# Designing an antibody Fv against a Streptomycetaceae carrier domain

An exposed valine on a helix marked the centre of the site on the target, a carrier domain-containing protein from Streptomycetaceae. In the starting antibody Fv, side chains from both chains gathered around it, while charged residues paired up farther out.

Target sequence: MNGRELLAQCVSAPGVLDSLTDDQDLREAGLNSGEIVLAVMRLEERLGRALDDDEIASVTTIAGIDALLRPAGGPTADTQDAA

Starting design: VH: EVQLVESGGGLVQPGGSLRLSCAASGFRLYKQSVNWVRQAPGKGLEWVGEIRKKKDGSTTHYAESVKGRFTISRDDSKNSLYLQMNSLKTEDTAVYYCARKLHIPIDPTRSIYFLDPWGQGTTVTVSS VL: DIVMTQTPLSLSVTPGQPASISCKSSQSLLDDNGYTYLNWVLQKPGQSPQRLIYEVSDRFSGVPDRFSGSGSGTDFTLKISRVEAEDVGVYYCMQELNRPTFGQGTKLEIK

In silico complex, binder last:
Amino acid sequence: MNGRELLAQCVSAPGVLDSLTDDQDLREAGLNSGEIVLAVMRLEERLGRALDDDEIASVTTIAGIDALLRPAGGPTADTQDAA
Amino acid sequence: EVQLVESGGGLVQPGGSLRLSCAASGFRLYKQSVNWVRQAPGKGLEWVGEIRKKKDGSTTHYAESVKGRFTISRDDSKNSLYLQMNSLKTEDTAVYYCARKLHIPIDPTRSIYFLDPWGQGTTVTVSS
Amino acid sequence: DIVMTQTPLSLSVTPGQPASISCKSSQSLLDDNGYTYLNWVLQKPGQSPQRLIYEVSDRFSGVPDRFSGSGSGTDFTLKISRVEAEDVGVYYCMQELNRPTFGQGTKLEIK
């Protein structure tokens, strides 16, 4: 599953995603706060873990969501948790 | 898989002390703000206090009813949160829950907050 | 502290009938940026509290669409269009504009 597929489950009008670039801010493109919250929740379900502040901040673009969904040992490492 | 599990409840006499634990799995507690909420028998939910995430200085805040008697702390090596309860009173009898305060920044000036997940609770009974 | 007041405190409903719960806050829960910090939480018998609705009207994942929230400022309502047996429990409104506070709870029972 990629970020566009995940977001299609979260938005009321999935076709709006077709016109977006991967780096475009989702809220400026028309996603409301409820759709962003749902995306965070679906990401936590999919990943089987909680997102930290930096990861949640990256849920503002398709590219950010794609990075979180990559199967490599990405931002889930504890060493990325330092304040 | 994201879970909070409370423990350490029990029976204690007025004036006594007790330490509750909240163990997290699926996330690091120091990255999150976590709250203690209690529920007296047959009553509603009452906020007890919070510890904020490490990036925010790990500050603690308490309800007036417990200030000076209760202390929240966090042990990062055990991924656990503690509620130290001193000078216990019969009105402290309750089920105690820990709950993560999820923070979703929408833009630089707006954020969404809600409590999720909640633990299953641990029961504290203060009676003579 | 922001005081949250719920009415009624108890509600007994025949299955299939609607239910409505009122929540009033002692001050506006609307911030300068248009977010209203009002959530609803459900505690089913023998369980810990669970999320239901955030920001007045937005349902969490898995919450049936028979649940709806409405309101603004200081006055809020939770409605269940057709009550089912699984809906029994205590419903709390809560605010997170500042330190969390909860309404007294509304116990929903089936006749």

All structures and binding outcomes described here were predicted by a model, and none was measured. Numbering runs sequentially along each chain rather than following an antibody scheme, and the central valine was target Val37. Each candidate was made from, and compared with, the best design so far, called the baseline.

## Candidate 1

Heavy-chain K53Y and I112Y, with light-chain D58N and F60I, were predicted to impair binding. In the baseline, heavy-chain Lys53 formed a salt bridge with target Asp53, heavy-chain Ile112 lay against target Ser33 and Val37, and light-chain Phe60 covered target Met41. The model could not place this candidate reliably, so no single replacement could be blamed.

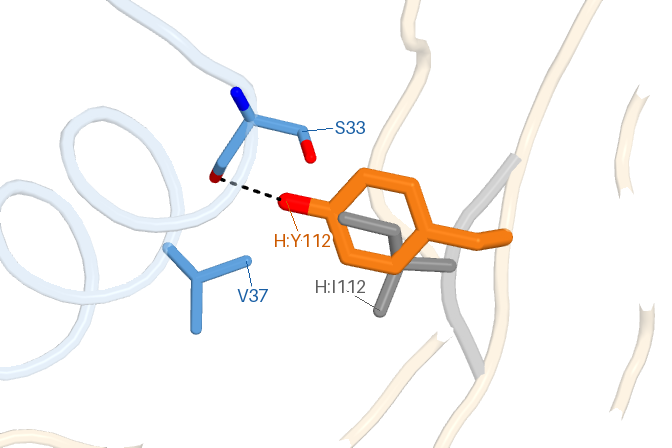
Heavy-chain I112Y is shown with target Ser33 and Val37, the old side chain in gray, the new one in orange and the target residues in blue. The close-ups each come from a single predicted structure, whose polar contacts are dashed; the text follows the consensus of the predictions, so the two can differ.

## Candidate 2

Heavy-chain Y30G and H103E, with light-chain N98R, were predicted to be harmless but brought no gain, so the baseline stayed. Heavy-chain Gly30 gave up the tyrosine's hydrogen bond and packing with target Ala82, suggesting that this hold on the target's tail mattered little. Heavy-chain position 103 still grazed target Ile56, and light-chain position 98 stayed out of steady contact.

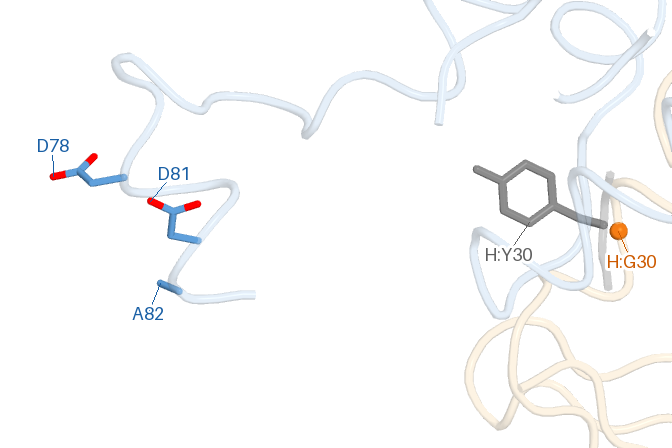
Heavy-chain Y30G is shown with target Asp78, Asp81 and Ala82.

## Candidate 3

With heavy-chain F27V and light-chain D58N, the design was more likely to bind, by the model, and became the baseline. The smaller valine rested on target Ala50 as the phenylalanine had. The light-chain replacement removed a negative charge and a faint contact with target Gly34. These contacts did not explain the gain.

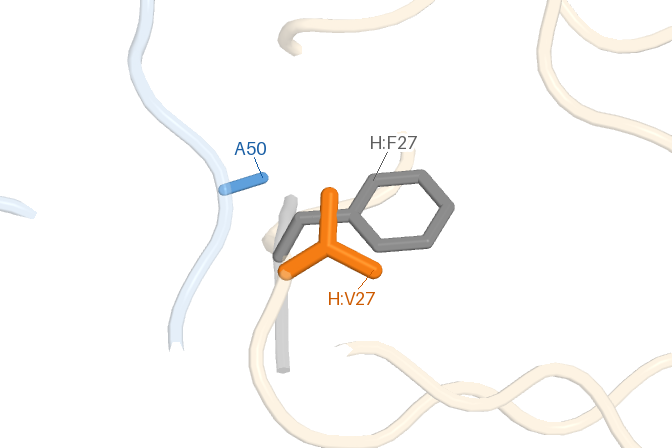
Heavy-chain F27V is shown with target Ala50.

## Candidate 4

Heavy-chain P105A, I106F and D107L, with light-chain S61T, left expected affinity about the same and were not kept. Heavy-chain Phe106 retained the backbone hydrogen bond to target Arg27 and extended its packing from target Ser33 and Ile36 to Arg27 and Asn32. Light-chain Thr61 settled against target Leu38. Touching more of the target brought no net benefit here.

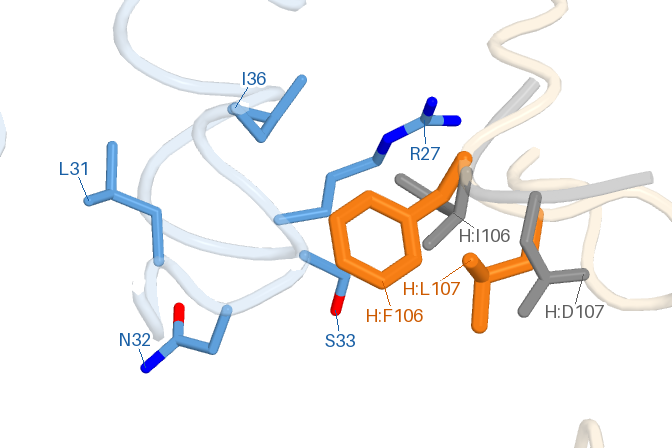
Heavy-chain I106F and D107L are shown with target Arg27, Leu31, Asn32, Ser33 and Ile36.

## Candidate 5

Heavy-chain R28L, Y30N and I106L were expected neither to help nor to hurt, and the baseline stood. Heavy-chain Asn30 lost the tyrosine's contacts, by now with target Asp78 and Asp81, again suggesting that the tail was dispensable. Heavy-chain Leu106 no longer packed against target Ile36 but kept the bond to target Arg27, which came from its backbone. Heavy-chain position 28 had no stable contact either way.

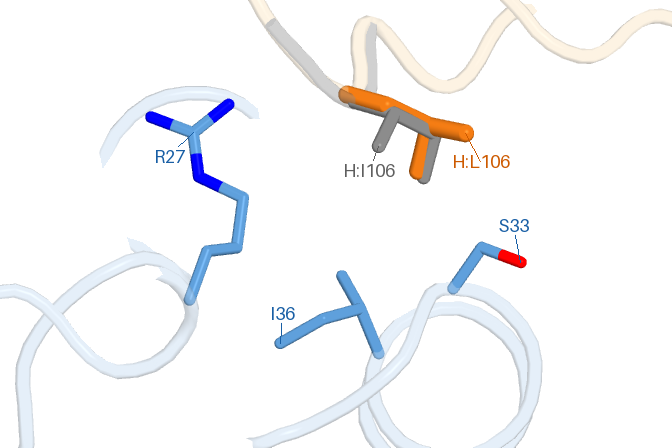
Heavy-chain I106L is shown with target Arg27, Ser33 and Ile36.

## Candidate 6

Heavy-chain V27F, K53S and H103S made the design less likely to bind, by the model, and were dropped. No dependable arrangement of the complex emerged. Like candidate 1, this one lacked the lysine that paired with target Asp53, hinting that the charge helped position the antibody, though both carried other replacements.

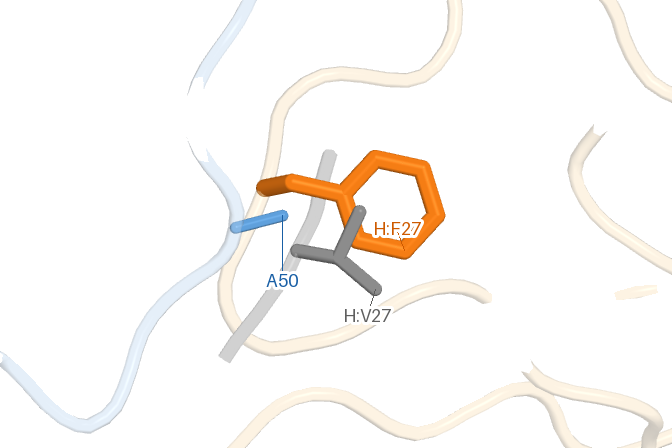
Heavy-chain V27F is shown with target Ala50.

## Candidate 7

Heavy-chain H103T, I104V, T109D and Y113S, all in CDR-H3, were predicted to improve binding and were carried forward. Heavy-chain Val104, one carbon smaller than isoleucine, stayed on target Val37 and Val40 but no longer reached target Ile56. Heavy-chain position 103 still only brushed that isoleucine, and positions 109 and 113 had no lasting target contact. A compact side chain may have seated the loop better, but the gain belonged to the four replacements together.

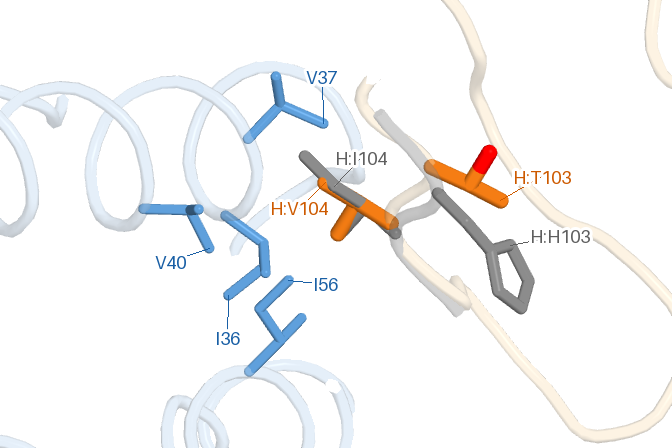
Heavy-chain I104V and H103T are shown with target Ile36, Val37, Val40 and Ile56.

## Candidate 8

Heavy-chain K31D, with light-chain Y54F and S61R, was expected to enhance affinity, and all three entered the baseline. Lacking a hydroxyl, light-chain Phe54, a framework residue, lost the hydrogen bond to the backbone of target Gly34, but its ring covered target Leu38 as well as Gly34 and Val37. This largely nonpolar surface plausibly suited a plain aromatic ring.

Where serine had made only glancing contacts, light-chain Arg61 in CDR-L2 formed a salt bridge with target Glu45 and lay against target Arg42 despite their like charges. Heavy-chain Asp31 gave up the lysine's salt bridge with target Asp52, a loss the new light-chain contacts may have outweighed.

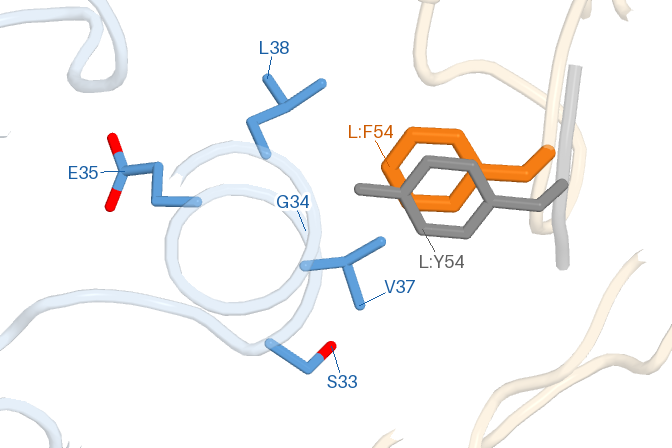
Light-chain Y54F is shown with target Ser33, Gly34, Glu35, Val37 and Leu38.

## Candidate 9

Heavy-chain K55R, L102Y and V104W were predicted to be very harmful and were discarded. Heavy-chain Arg55 preserved the salt bridge with target Asp53, and heavy-chain Tyr102 still met target Val40. The tryptophan added contacts with target Ile36 and Ile56, while heavy-chain Ile106 came off target Ser33. The bulky rings may have pushed CDR-H3 out of position.

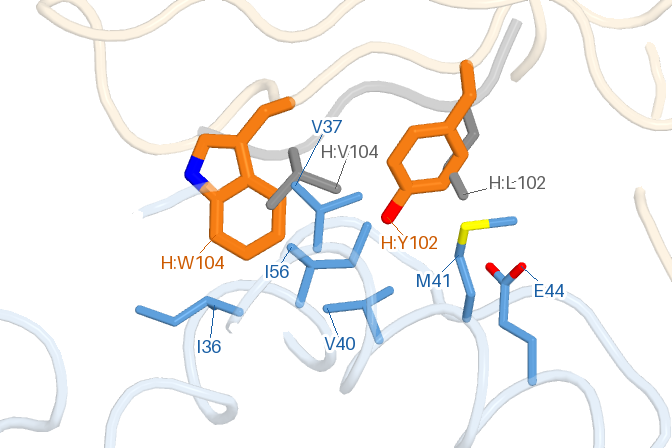
Heavy-chain V104W and L102Y are shown with target Ile36, Val37, Val40, Met41, Glu44 and Ile56.

## Candidate 10

Heavy-chain V104L and I106N, with light-chain F54V, were expected to reduce affinity sharply, so the baseline held. Heavy-chain Leu104 shifted from target Val40 toward Ser33 and Ile36. Heavy-chain Asn106 lost the backbone bond to target Arg27 and moved to target Thr60, while the shorter light-chain Val54 lost target Val37. The hydrophobic cluster at the centre appeared to have rearranged.

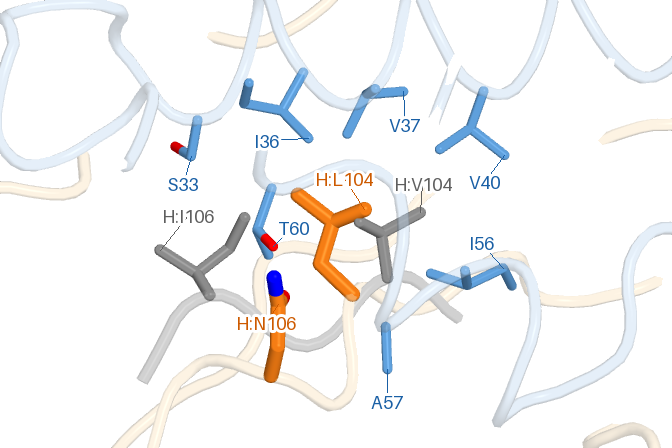
Heavy-chain V104L and I106N are shown with target Ser33, Ile36, Val37, Val40, Ile56, Ala57 and Thr60.

## Candidate 11

With heavy-chain K55N and R100G, the design was far less likely to bind, by the model, and was set aside. Two salt bridges disappeared together, from heavy-chain Lys55 to target Asp53 and from heavy-chain Arg100 to target Glu44. This acidic side of the site probably needed positive partners, and glycine may also have loosened the base of CDR-H3.

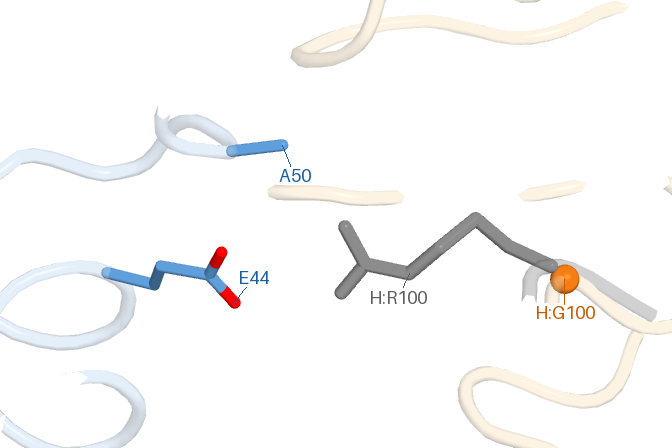
Heavy-chain R100G is shown with target Glu44 and Ala50.

## Candidate 12

Heavy-chain R28K and R100K were expected to hurt and were not kept. Both preserved charge, yet heavy-chain Lys100 made no salt bridge with target Glu44 and only skimmed target Ala50. Since heavy-chain position 28 had no stable contact, the lost bridge was the likelier cause. Arginine's longer reach and broad guanidinium group may have mattered beyond its charge.

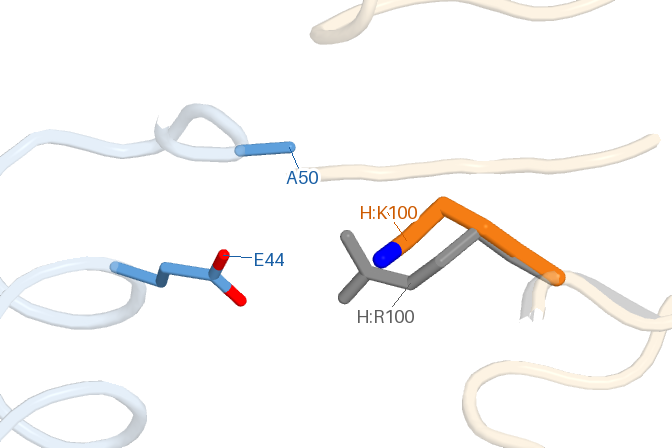
Heavy-chain R100K is shown with target Glu44 and Ala50.

## Candidate 13

Heavy-chain G26Y and R100T, with light-chain R59S, were predicted to impair binding, leaving the baseline in place. Heavy-chain Tyr26 kept the backbone hydrogen bond with target Ala50 and added packing against target Arg49, while light-chain position 59 remained at the edge of target Leu38. Heavy-chain Thr100 lost the bridge to target Glu44, again the most plausible cause.

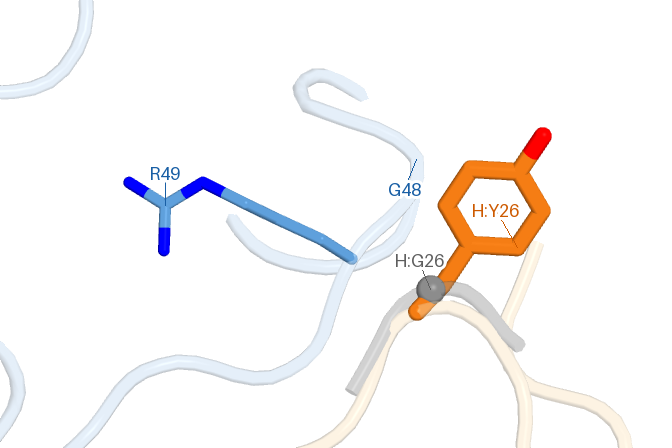
Heavy-chain G26Y is shown with target Gly48 and Arg49.

## Candidate 14

Heavy-chain V104I and I106M, with light-chain F54Y and R61S, were expected to reduce affinity greatly and were dropped. Three of these restored starting residues. Heavy-chain Ile104 regained target Ile56 and light-chain Tyr54 its bond to target Gly34, but the packing against target Leu38 and the salt bridge to target Glu45 were lost. Heavy-chain Met106 kept the backbone bond to target Arg27. The result supported the earlier replacements as a group without separating them.

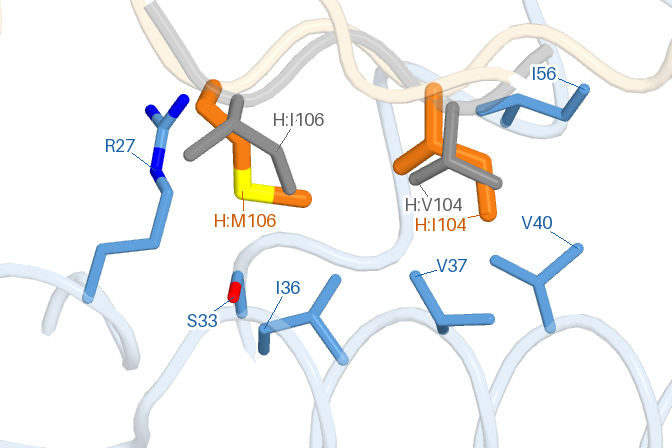
Heavy-chain V104I and I106M are shown with target Arg27, Ser33, Ile36, Val37, Val40 and Ile56.

## Candidate 15

The pairing of heavy-chain G26K and L102Y was predicted to be harmful and was not adopted. Heavy-chain Tyr102 left target Val40 for Met41 and Glu44, hydrogen bonding to the latter. Heavy-chain Lys26 lost the backbone bond with target Ala50, and heavy-chain Glu1 and Val2 also let go of the target loop from Gly48 to Ala50. Releasing that loop may have cost more than the new contacts supplied.

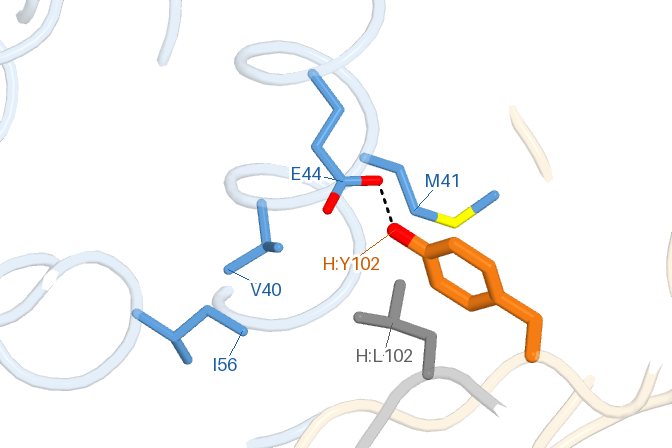
Heavy-chain L102Y is shown with target Val40, Met41, Glu44 and Ile56.

## Candidate 16

Heavy-chain V104L and D116W were expected to hurt badly and were rejected. Heavy-chain Leu104 kept target Val37 and Val40 and added Ile56, while heavy-chain position 116 traded a faint contact with target Met41 for one with Glu44. The contacts did not account for so large a drop, although every candidate that enlarged heavy-chain Val104 fared similarly.

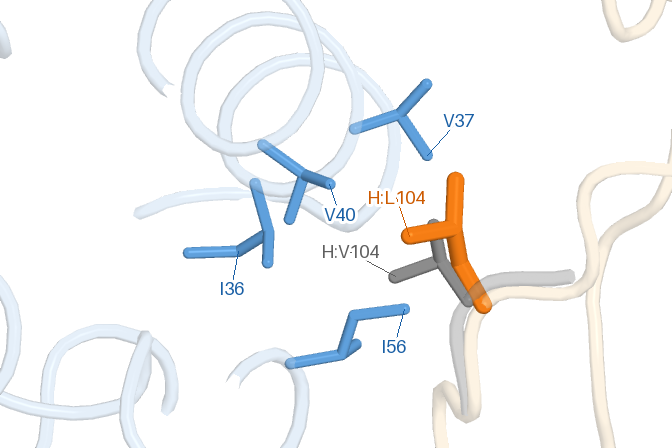
Heavy-chain V104L is shown with target Ile36, Val37, Val40 and Ile56.

## The resulting design

Candidate 8 was the best overall. It carried heavy-chain F27V, K31D, H103T, I104V, T109D and Y113S, and light-chain Y54F, D58N and S61R. By the model, it was far more likely to bind than the starting design, and its interface was predicted with moderate confidence.

Final design: VH: EVQLVESGGGLVQPGGSLRLSCAASGVRLYDQSVNWVRQAPGKGLEWVGEIRKKKDGSTTHYAESVKGRFTISRDDSKNSLYLQMNSLKTEDTAVYYCARKLTVPIDPDRSISFLDPWGQGTTVTVSS VL: DIVMTQTPLSLSVTPGQPASISCKSSQSLLDDNGYTYLNWVLQKPGQSPQRLIFEVSNRFRGVPDRFSGSGSGTDFTLKISRVEAEDVGVYYCMQELNRPTFGQGTKLEIK

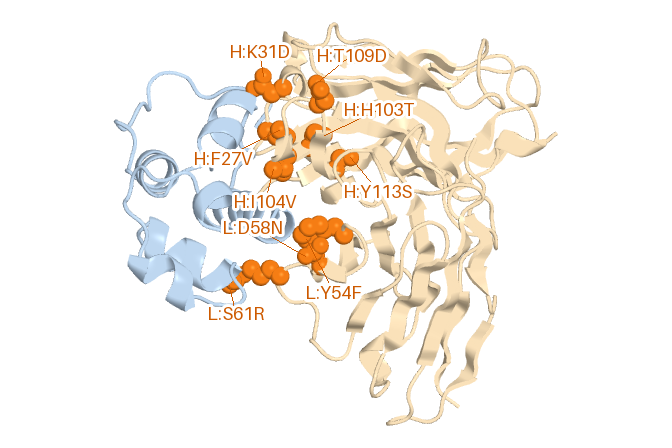
The final complex is shown with the target in pale blue, the binder in pale orange and the side chains that differ from the start as orange spheres.

## What this target wanted from a binder

The predictions favored a close hydrophobic fit over target Val37, Leu38, Val40 and Met41. Aliphatic heavy-chain Leu102, Val104 and Ile112 supplied it, with the rings of heavy-chain Phe114 and light-chain Phe54 and Phe60. Around this core they favored positive partners for the target's acids: heavy-chain Arg100 for Glu44, heavy-chain Lys53 and Lys55 for Asp53, and light-chain Arg61 for Glu45. Backbone hydrogen bonds held the edges, from heavy-chain position 26 to target Ala50 and from heavy-chain position 106, which tolerated isoleucine, leucine and phenylalanine, to target Arg27.

The predictions argued against anything larger than valine at heavy-chain position 104, tyrosine at heavy-chain position 102, and replacing heavy-chain Arg100, even with lysine. Contacts with the target's tail seemed expendable. Because replacements always came in groups, each of these preferences remained an inference, but a compact core with its salt bridges intact was favored over extra contacts from larger side chains.